Engineer: A phenylalanine on a loop marks one edge of this site, beside a methionine-rich helical stretch and several strands. The target is a DUF1134 domain-containing protein from Alphaproteobacteria, and the design is a 72-residue minibinder.

Target sequence: MRHICLAAAVLLAAPLAASADEISDSIEAALAAYNGGDVAGAKDELDYASQLLGQMKAQGMTDFLPPARDGWEREVDEPQSAAAFGGGVVAGATYTNGSDDVTVQLMADNAMVASMGAMFGSTAMMGSMGRLTRIGGEKFVSADGQITGFIGGRVLVQVSGSAPEAEKVAYLEMMDFDALKDF

Starting binder: GRVLLFLTRLYLEAVKFYFKNPLTEEQKKAWKKFMKEMYEDIKASKGDEEKLEKVFEKHSKKFEKLKKDVLQ

Co-folded model of the target and the binder:
């Protein structure tokens, strides 16, 4: 039932702005249910609003993925709420040029990412894990065909794939890490 | 030193697998439990390399078992 109402509202409204209106509606429904003594209904509406907010933030995160370079095609993953895995959002894309691929993955505001980022917390620790390099003003570790960085203590950035490291670095150099850490 | 990178890779691969594959409701429940256990074990290690090595070995085995269950 509630999914049918959500689907109908989404179908009738403009894309992202309609999702924001749905969030406000769900919060108001939760308050009304609570004021009427329906605790279970209030919780259901709050859980629903929380899911929509997670989707909205995840969709916004895809804007930080680099565009495809000339001669490459990009396939953007469906952005996901990581609510089931300690919070936050996940976004990513795969880039192909017919011979090689590059995968860029982002995970932000997640309890696991925060814990791992704290353990990555020094330049000396990062250098003990692989070749330390600076890309776009941020520190990354290159090892085992992957480039890994923790941006602003809150965003995990990982680049992988069959392409040479120079192609992976080129994709990272296109990113605006200052904007990403403020996301 | 490199165990934390291996754990980071394992975690991201597990998240990617969860979203990219059709899982039953029971499999989704098992994956959520697995991910929660991995997080708790990493946090409890407090960065100790020997503990992190054991955490990686434990959860790599669990990941492979869970993948087999989904892919069969």
């Amino acid at each position: 039932m509630r999914h049918i109402c959500l689907a109908a509202a989404v179908l009738l409204a403009a894309p992202l702005a309609a999702s924001a209106d749905e969030i406000s509606d769900s919060i108001e429904a939760a308050l009304a249910a609570y004021n009427g003594g329906d605790v279970a209904g209030a919780k259901d509406e709050l859980d629903y609003a929380s899911q929509l907010l997670g989707q909205m933030k995840a969709q916004g995160m895809t804007d930080f993925l680099p565009p495809a370079r000339d001669g490459w095609e990009r396939e953007v993953d469906e952005p996901q709420s990581a609510a089931a895995f300690g919070g936050g959002v996940v976004a990513g894309a795969t880039y192909t040029n017919g011979s090689d691929d590059v995968t860029v993955q982002l995970m932000a505001d997640n309890a696991m990412v925060a814990s791992m980022g704290a353990m990555f917390g020094s330049t000396a620790m990062m250098g003990s894990m692989g070749r330390l390099t600076r890309i776009g003003g941020e520190k990354f570790v290159s090892a085992d065909g992957q480039i890994t960085g923790f941006i602003g203590g809150r965003v995990l950035v990982q680049v992988s794939g069959s392409a040479p490291e120079a192609e992976k670095v080129a994709y990272l150099e296109m990113m605006d890490f200052d904007a990403l850490k403020d996301f | 030193g490199r165990v934390l990178l291996f754990l980071t890779r394992l975690y991201l691969e597990a998240v990617k697998f969860y979203f990219k594959n059709p899982l039953t409701e029971e499999q989704k429940k098992a994956w959520k439990k697995f991910m929660k256990e991995m997080y708790e074990d990493i946090k409890a290690s407090k960065g100790d390399e020997e503990k992190l090595e054991k955490v990686f070995e434990k959860h790599s085995k669990k990941f492979e078992k869970l993948k087999k269950d989904v892919l069969q």

How do they meet?

Analyst: Every structure and binding effect here is a model prediction, not an experimental finding. Residues we number 77 or higher are the target's, and the rest are the binder's. On binder helix 1, L4, L5, T8 and L12 cover a largely nonpolar surface including M116, F120, M129 and L156, while Y11, Y18 and F19 meet that loop phenylalanine, F85. Helix 2 sets M35 against F85, and Y39 and I42 against M112.

Engineer: Does the first trial, K32Q, represent an improvement in binding?

Analyst: Yes, a predicted improvement, and it becomes the working design. On helix 2, glutamine rests against the target's A84 just as lysine does, so the local contact doesn't explain the gain. Elsewhere, R9 gains a salt bridge to D144 and a hydrogen bond to the A143 backbone, though these may be incidental.

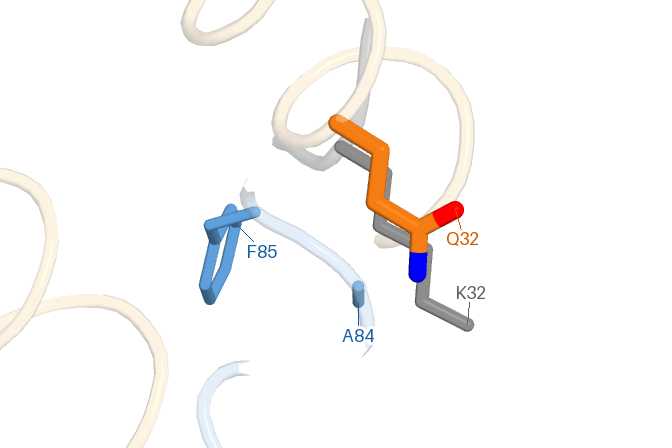
K32Q, with the old side chain in gray, the new one in orange, and target residues A84 and F85 in blue. Dashes in these pictures mark polar contacts in a single prediction; the text goes by what most predictions agree on, which may be fewer bonds.

Engineer: Would you expect T8V+F19N to loosen the binder's hold?

Analyst: Yes, the modelled hold loosens greatly, so neither mutation stays. V8 retains threonine's contacts with M116 and L156, trading F150 for F120. N19 loses the ring's packing against Q80 and F85, and R9 loses its bond to A143. Replacing a broad aromatic face with a short amide is a plausible cost, but the pair doesn't isolate it.

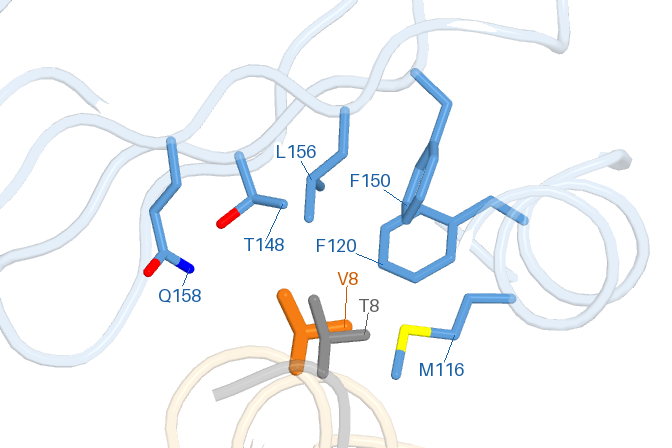
T8V among target residues M116, F120, T148, F150, L156 and Q158.

Engineer: Is Y11F+M35Y likely to strengthen binding?

Analyst: Yes, stronger binding is predicted, and both join the working design. Without its hydroxyl, F11 gives up hydrogen bonds to N110 and the F85 backbone but stays against M107, M112 and M116. Y35 now bonds to that backbone from helix 2 and lies against F85, G86 and M112. The mutations seem complementary, with one ring taking over the polar job while covering more target.

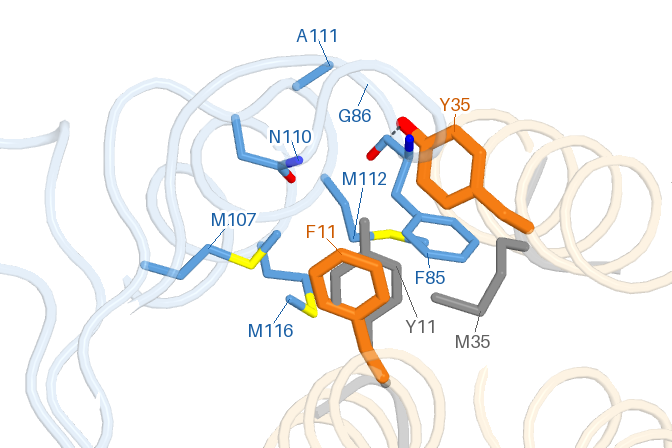
Y11F+M35Y with target residues including F85, G86, M107, N110 and M112.

Engineer: Could L4M+F19Q give a tighter hold?

Analyst: No, the computed hold is looser, and both are dropped. M4 still meets the target's methionines but loses F120. Q19 exchanges contact with F85 for a hydrogen bond to the S81 backbone, while Y35 loses its bond to F85. The new contacts apparently don't repay those losses, though either mutation could be responsible.

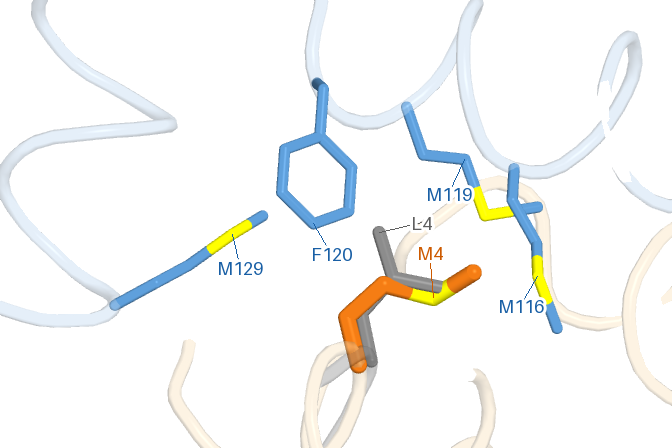
L4M beside target residues M116, M119, F120 and M129.

Engineer: Does F6H improve binding?

Analyst: No, predicted binding is neither better nor worse, so F6 stays. On helix 1, phenylalanine only grazes the target's D144, whereas histidine hydrogen-bonds to it. Meanwhile R9 loses its D144 salt bridge and its bond to A143, so polar contacts may simply be changing hands.

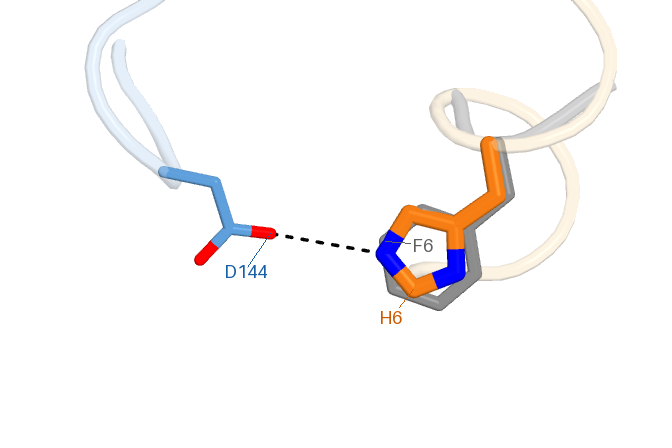
F6H next to target residue D144.

Engineer: Would you expect K16N+W31F+I42L to loosen the hold?

Analyst: No, it is predicted to tighten, and all three enter the working design. K16 scarcely reaches the target, while the shorter N16 hydrogen-bonds to Q105 on a strand. F31 brushes F85 as lightly as tryptophan does, and L42 keeps isoleucine's partners, M112 and M119. The amide pairing is the most visible gain, but a better leucine fit could also contribute.

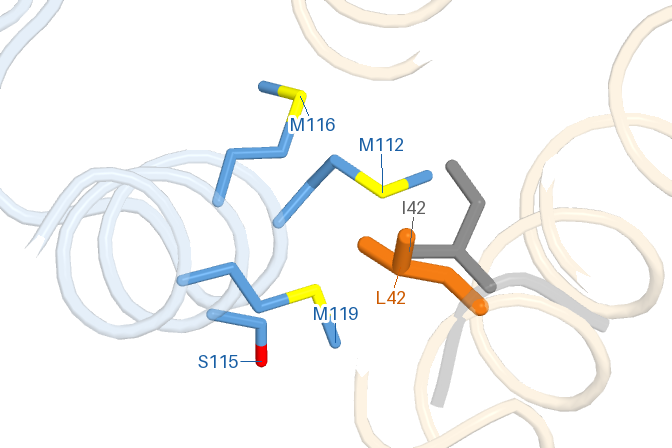
I42L with target residues M112, S115, M116 and M119.

Engineer: Is T8I+R9W likely to strengthen binding?

Analyst: No, the prediction is neutral, and the pair is set aside. The larger I8 adds T148 and F150 to threonine's contacts. W9 loses arginine's bonds to A143, D144 and Q146 and hardly meets the target. A gain might offset a loss, or both might matter little.

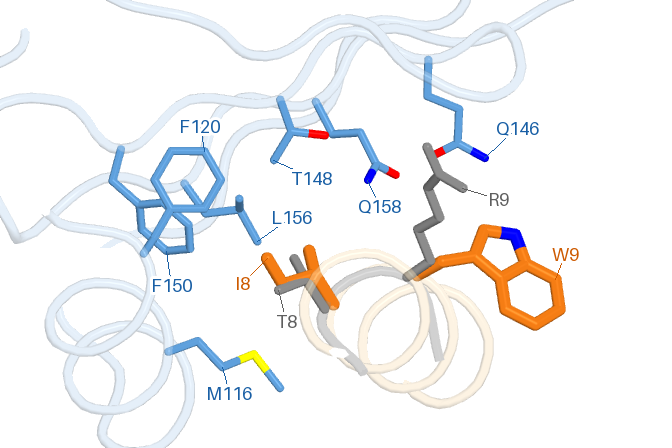
T8I+R9W with target residues including M116, Q146, T148, F150 and L156.

Engineer: Could K28R+K65A tighten the hold?

Analyst: No, the modelled hold stays similar, and both lysines remain. These positions, on helices 2 and 3, make no lasting target contact before or after mutation, which fits the result.

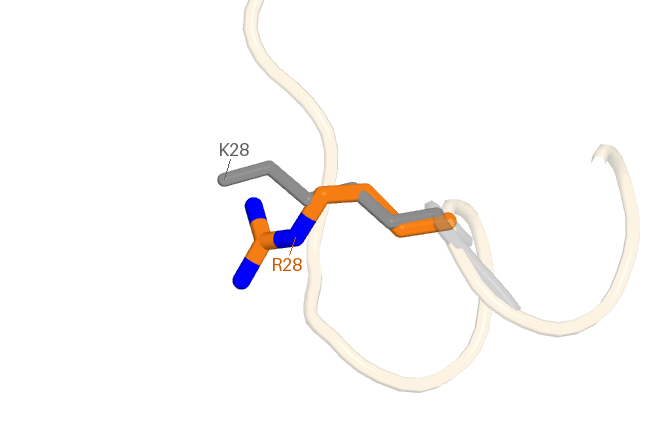
K28R, with no target residue near enough to be drawn.

Engineer: Does M38F represent an improvement?

Analyst: No, computed binding is about the same, so M38 stays. Either side chain on helix 2 leans on the target's M112. The ring finds no new partner, suggesting that methionine already supplies the nonpolar contact available there.

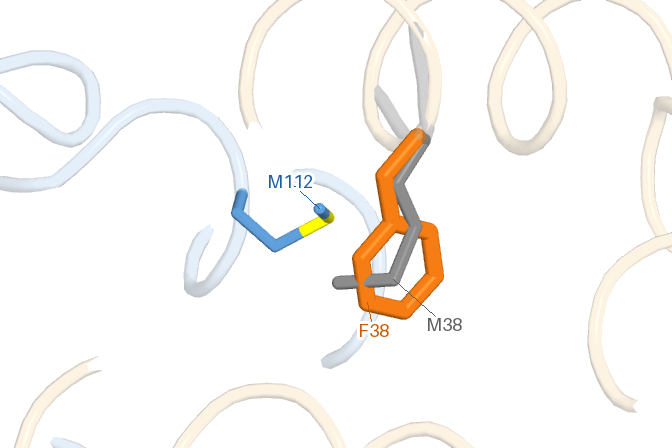
M38F beside target residue M112.

Engineer: Would you expect L4H+F31Y+Y39W to loosen the hold?

Analyst: Yes, it loosens in the prediction, and none is kept. H4 loses M116 and F120 while picking up M125. Y31 remains marginal, and W39 adds S115 to tyrosine's contacts with A111 and M112. I suspect the polar histidine in a greasy patch, since both trials that replace L4 lose F120 and fare worse, but neither changes it alone.

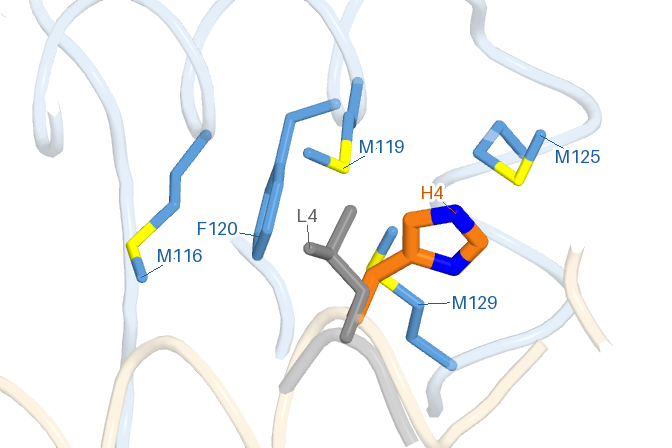
L4H among target residues M116, M119, F120, M125 and M129.

Engineer: Is T8I+L12R+K28R likely to strengthen binding?

Analyst: No, it is predicted to be neutral, so the working design stands. I8 adds F120 and F150, while R28 stays off the target. R12 keeps leucine's contact with Q158 but swaps L156 for Q105. Arginine's long stem may partly stand in for leucine, or I8 may mask a loss.

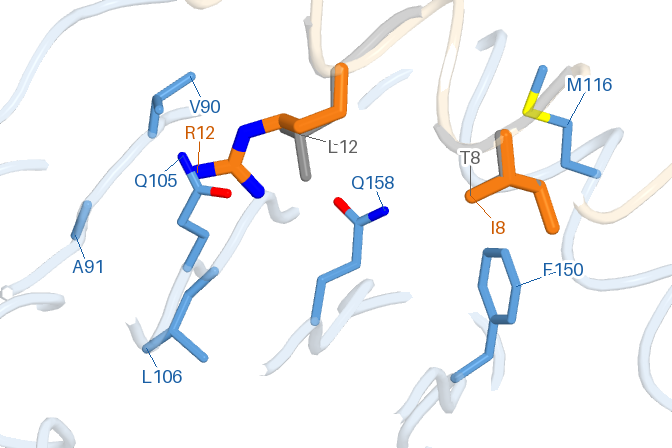
T8I+L12R with target residues including Q105, M116, F150 and Q158.

Engineer: Could R9W alone give a tighter hold?

Analyst: No, the expected hold is similar, and R9 stays. This time tryptophan lies against A143, D144 and Q146 and hydrogen-bonds to T148, in place of arginine's polar network. The salt bridge from this position therefore appears replaceable.

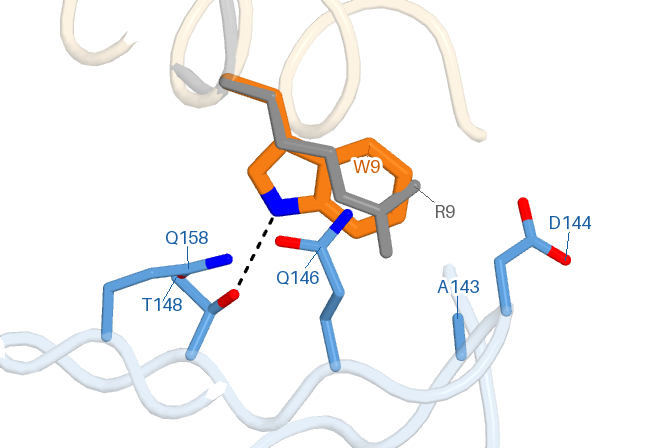
R9W with target residues A143, D144, Q146, T148 and Q158.

Engineer: Does G1Q+F31L+K43N improve binding?

Analyst: No, modelled binding is no better or worse, and none carries forward. Q1 settles against S128 and N43 hydrogen-bonds to S115, where the old residues only skim the surface. L31 still just brushes F85. However, F11 loses contact with F85 and L42 with M112, which may cancel the gains at the rim.

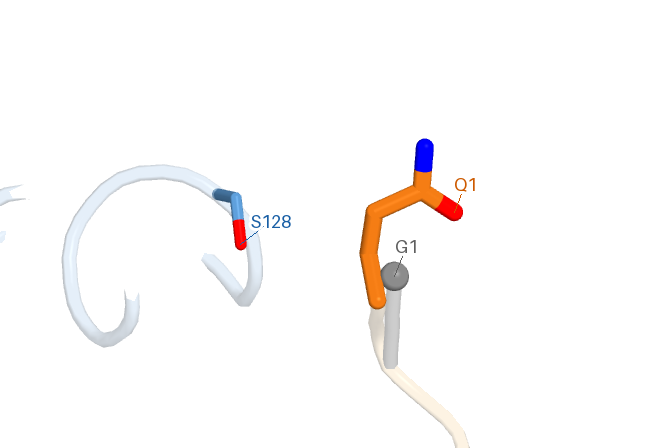
G1Q next to target residue S128.

Engineer: Would you expect R2M+R9M+Y39A to loosen the hold?

Analyst: Yes, a looser hold is predicted, so all are dropped. M2 and M9 keep touching M129 and Q146 respectively, but the arginines' hydrogen bonds and salt bridges to D144 vanish. A39 is too short to cover A111 and M112, and F11 loses N110. Since R9 can be replaced without cost, the cause may be R2M, Y39A or removing both charges together.

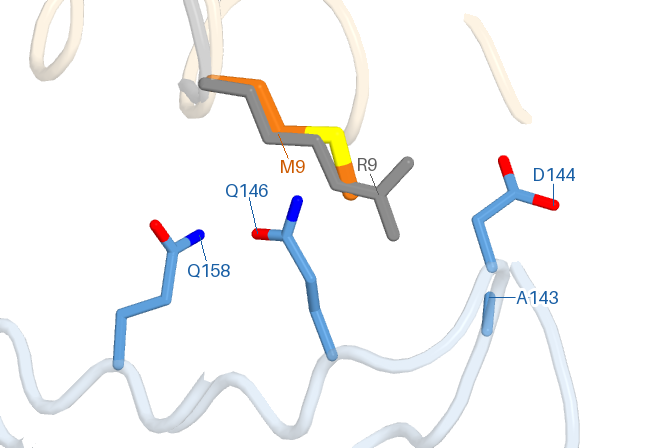
R9M with target residues A143, D144, Q146 and Q158.

Engineer: Is R2V+L5D+Y39N likely to strengthen binding?

Analyst: No, predicted binding is far weaker, and the working design is unchanged. D5 loses leucine's packing on F120 and T148 and brings a carboxylate to a largely nonpolar patch, where shedding water is probably costly. V2 forms a backbone bond with S128 but loses the D144 salt bridge, and N39 loses A111. All three may share the blame.

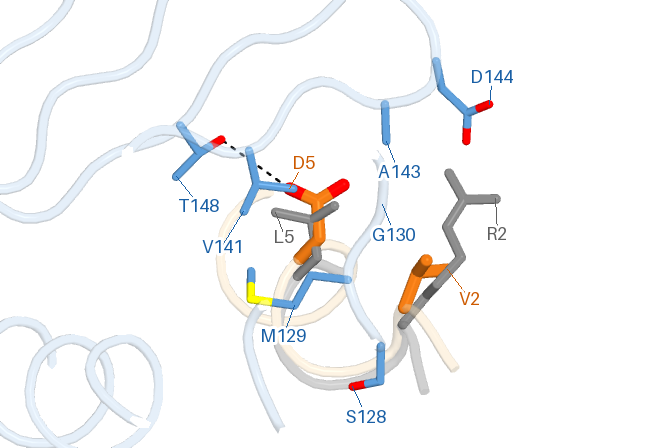
R2V+L5D with target residues including S128, M129, A143, D144 and T148.

Engineer: Could K46E give a tighter hold?

Analyst: No, the computed hold stays similar, and K46 remains. This binder loop position only grazes the target's M119 with either side chain, so reversing its charge seems to matter little.

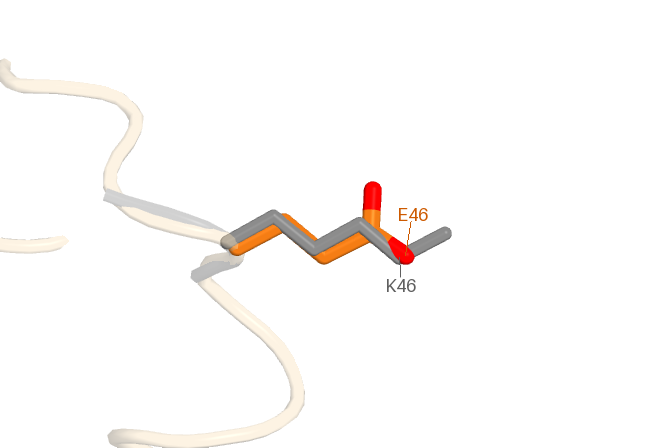
K46E, with no target residue close enough to appear.

Engineer: Does R9K+L12A represent an improvement?

Analyst: No, a predicted regression, and neither is kept. K9 retains the charge but not arginine's bonds to A143, D144 and Q146. A12 loses L156 and hardly reaches Q158, and N16 loses its bond to Q105. Given the tolerance for R9W, the lost bulk at position 12 is the likelier cause, though it isn't tested alone.

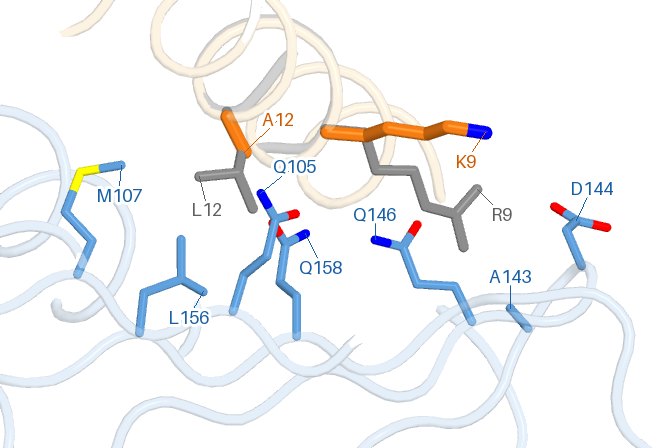
R9K+L12A with target residues including Q105, D144, Q146, L156 and Q158.

Engineer: Which design is best overall?

Analyst: The one carrying K32Q+Y11F+M35Y+K16N+W31F+I42L. It is predicted to bind far better than the starting design, and its interface is modelled with confidence.

Final binder: GRVLLFLTRLFLEAVNFYFKNPLTEEQKKAFQKFYKEMYEDLKASKGDEEKLEKVFEKHSKKFEKLKKDVLQ

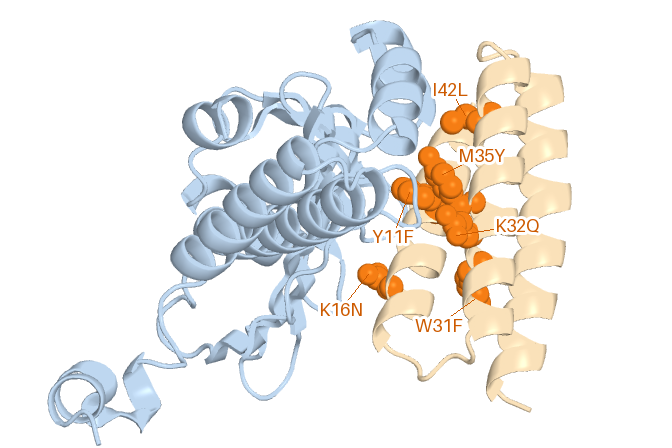
The whole final complex, with the target in pale blue, the binder in pale orange, and side chains that differ from the start as orange spheres.

Engineer: What does this target want from a binder?

Analyst: The predictions favor a nonpolar core along helix 1. That means leucines at 4 and 5 against the target's F120 and its neighbors, phenylalanine at 11 among M107, M112 and M116, and a substantial side chain at 12 over the strands. Threonine suffices at 8, and trials with isoleucine there bring no net gain. On helix 2, M38, Y39 and L42 cover M112.

Around the target's F85 loop, they favor aromatics at 18, 19 and 35, with Y35 bonding to the backbone in partnership with F11. Glutamine is preferred to lysine at 32, the only gain traced to a single mutation. Polar contacts border the core, with N16 meeting Q105, and R2 and R9 meeting D144, although tryptophan also serves at 9.

The predictions argue against polar or charged replacements at 4 and 5, amides at 19, and small residues at 12 or 39, with the caution that each warning comes from combined mutations. Changes at the rim or away from the target do little for modelled binding, so the priority is to keep the nonpolar surface and the F85 loop covered.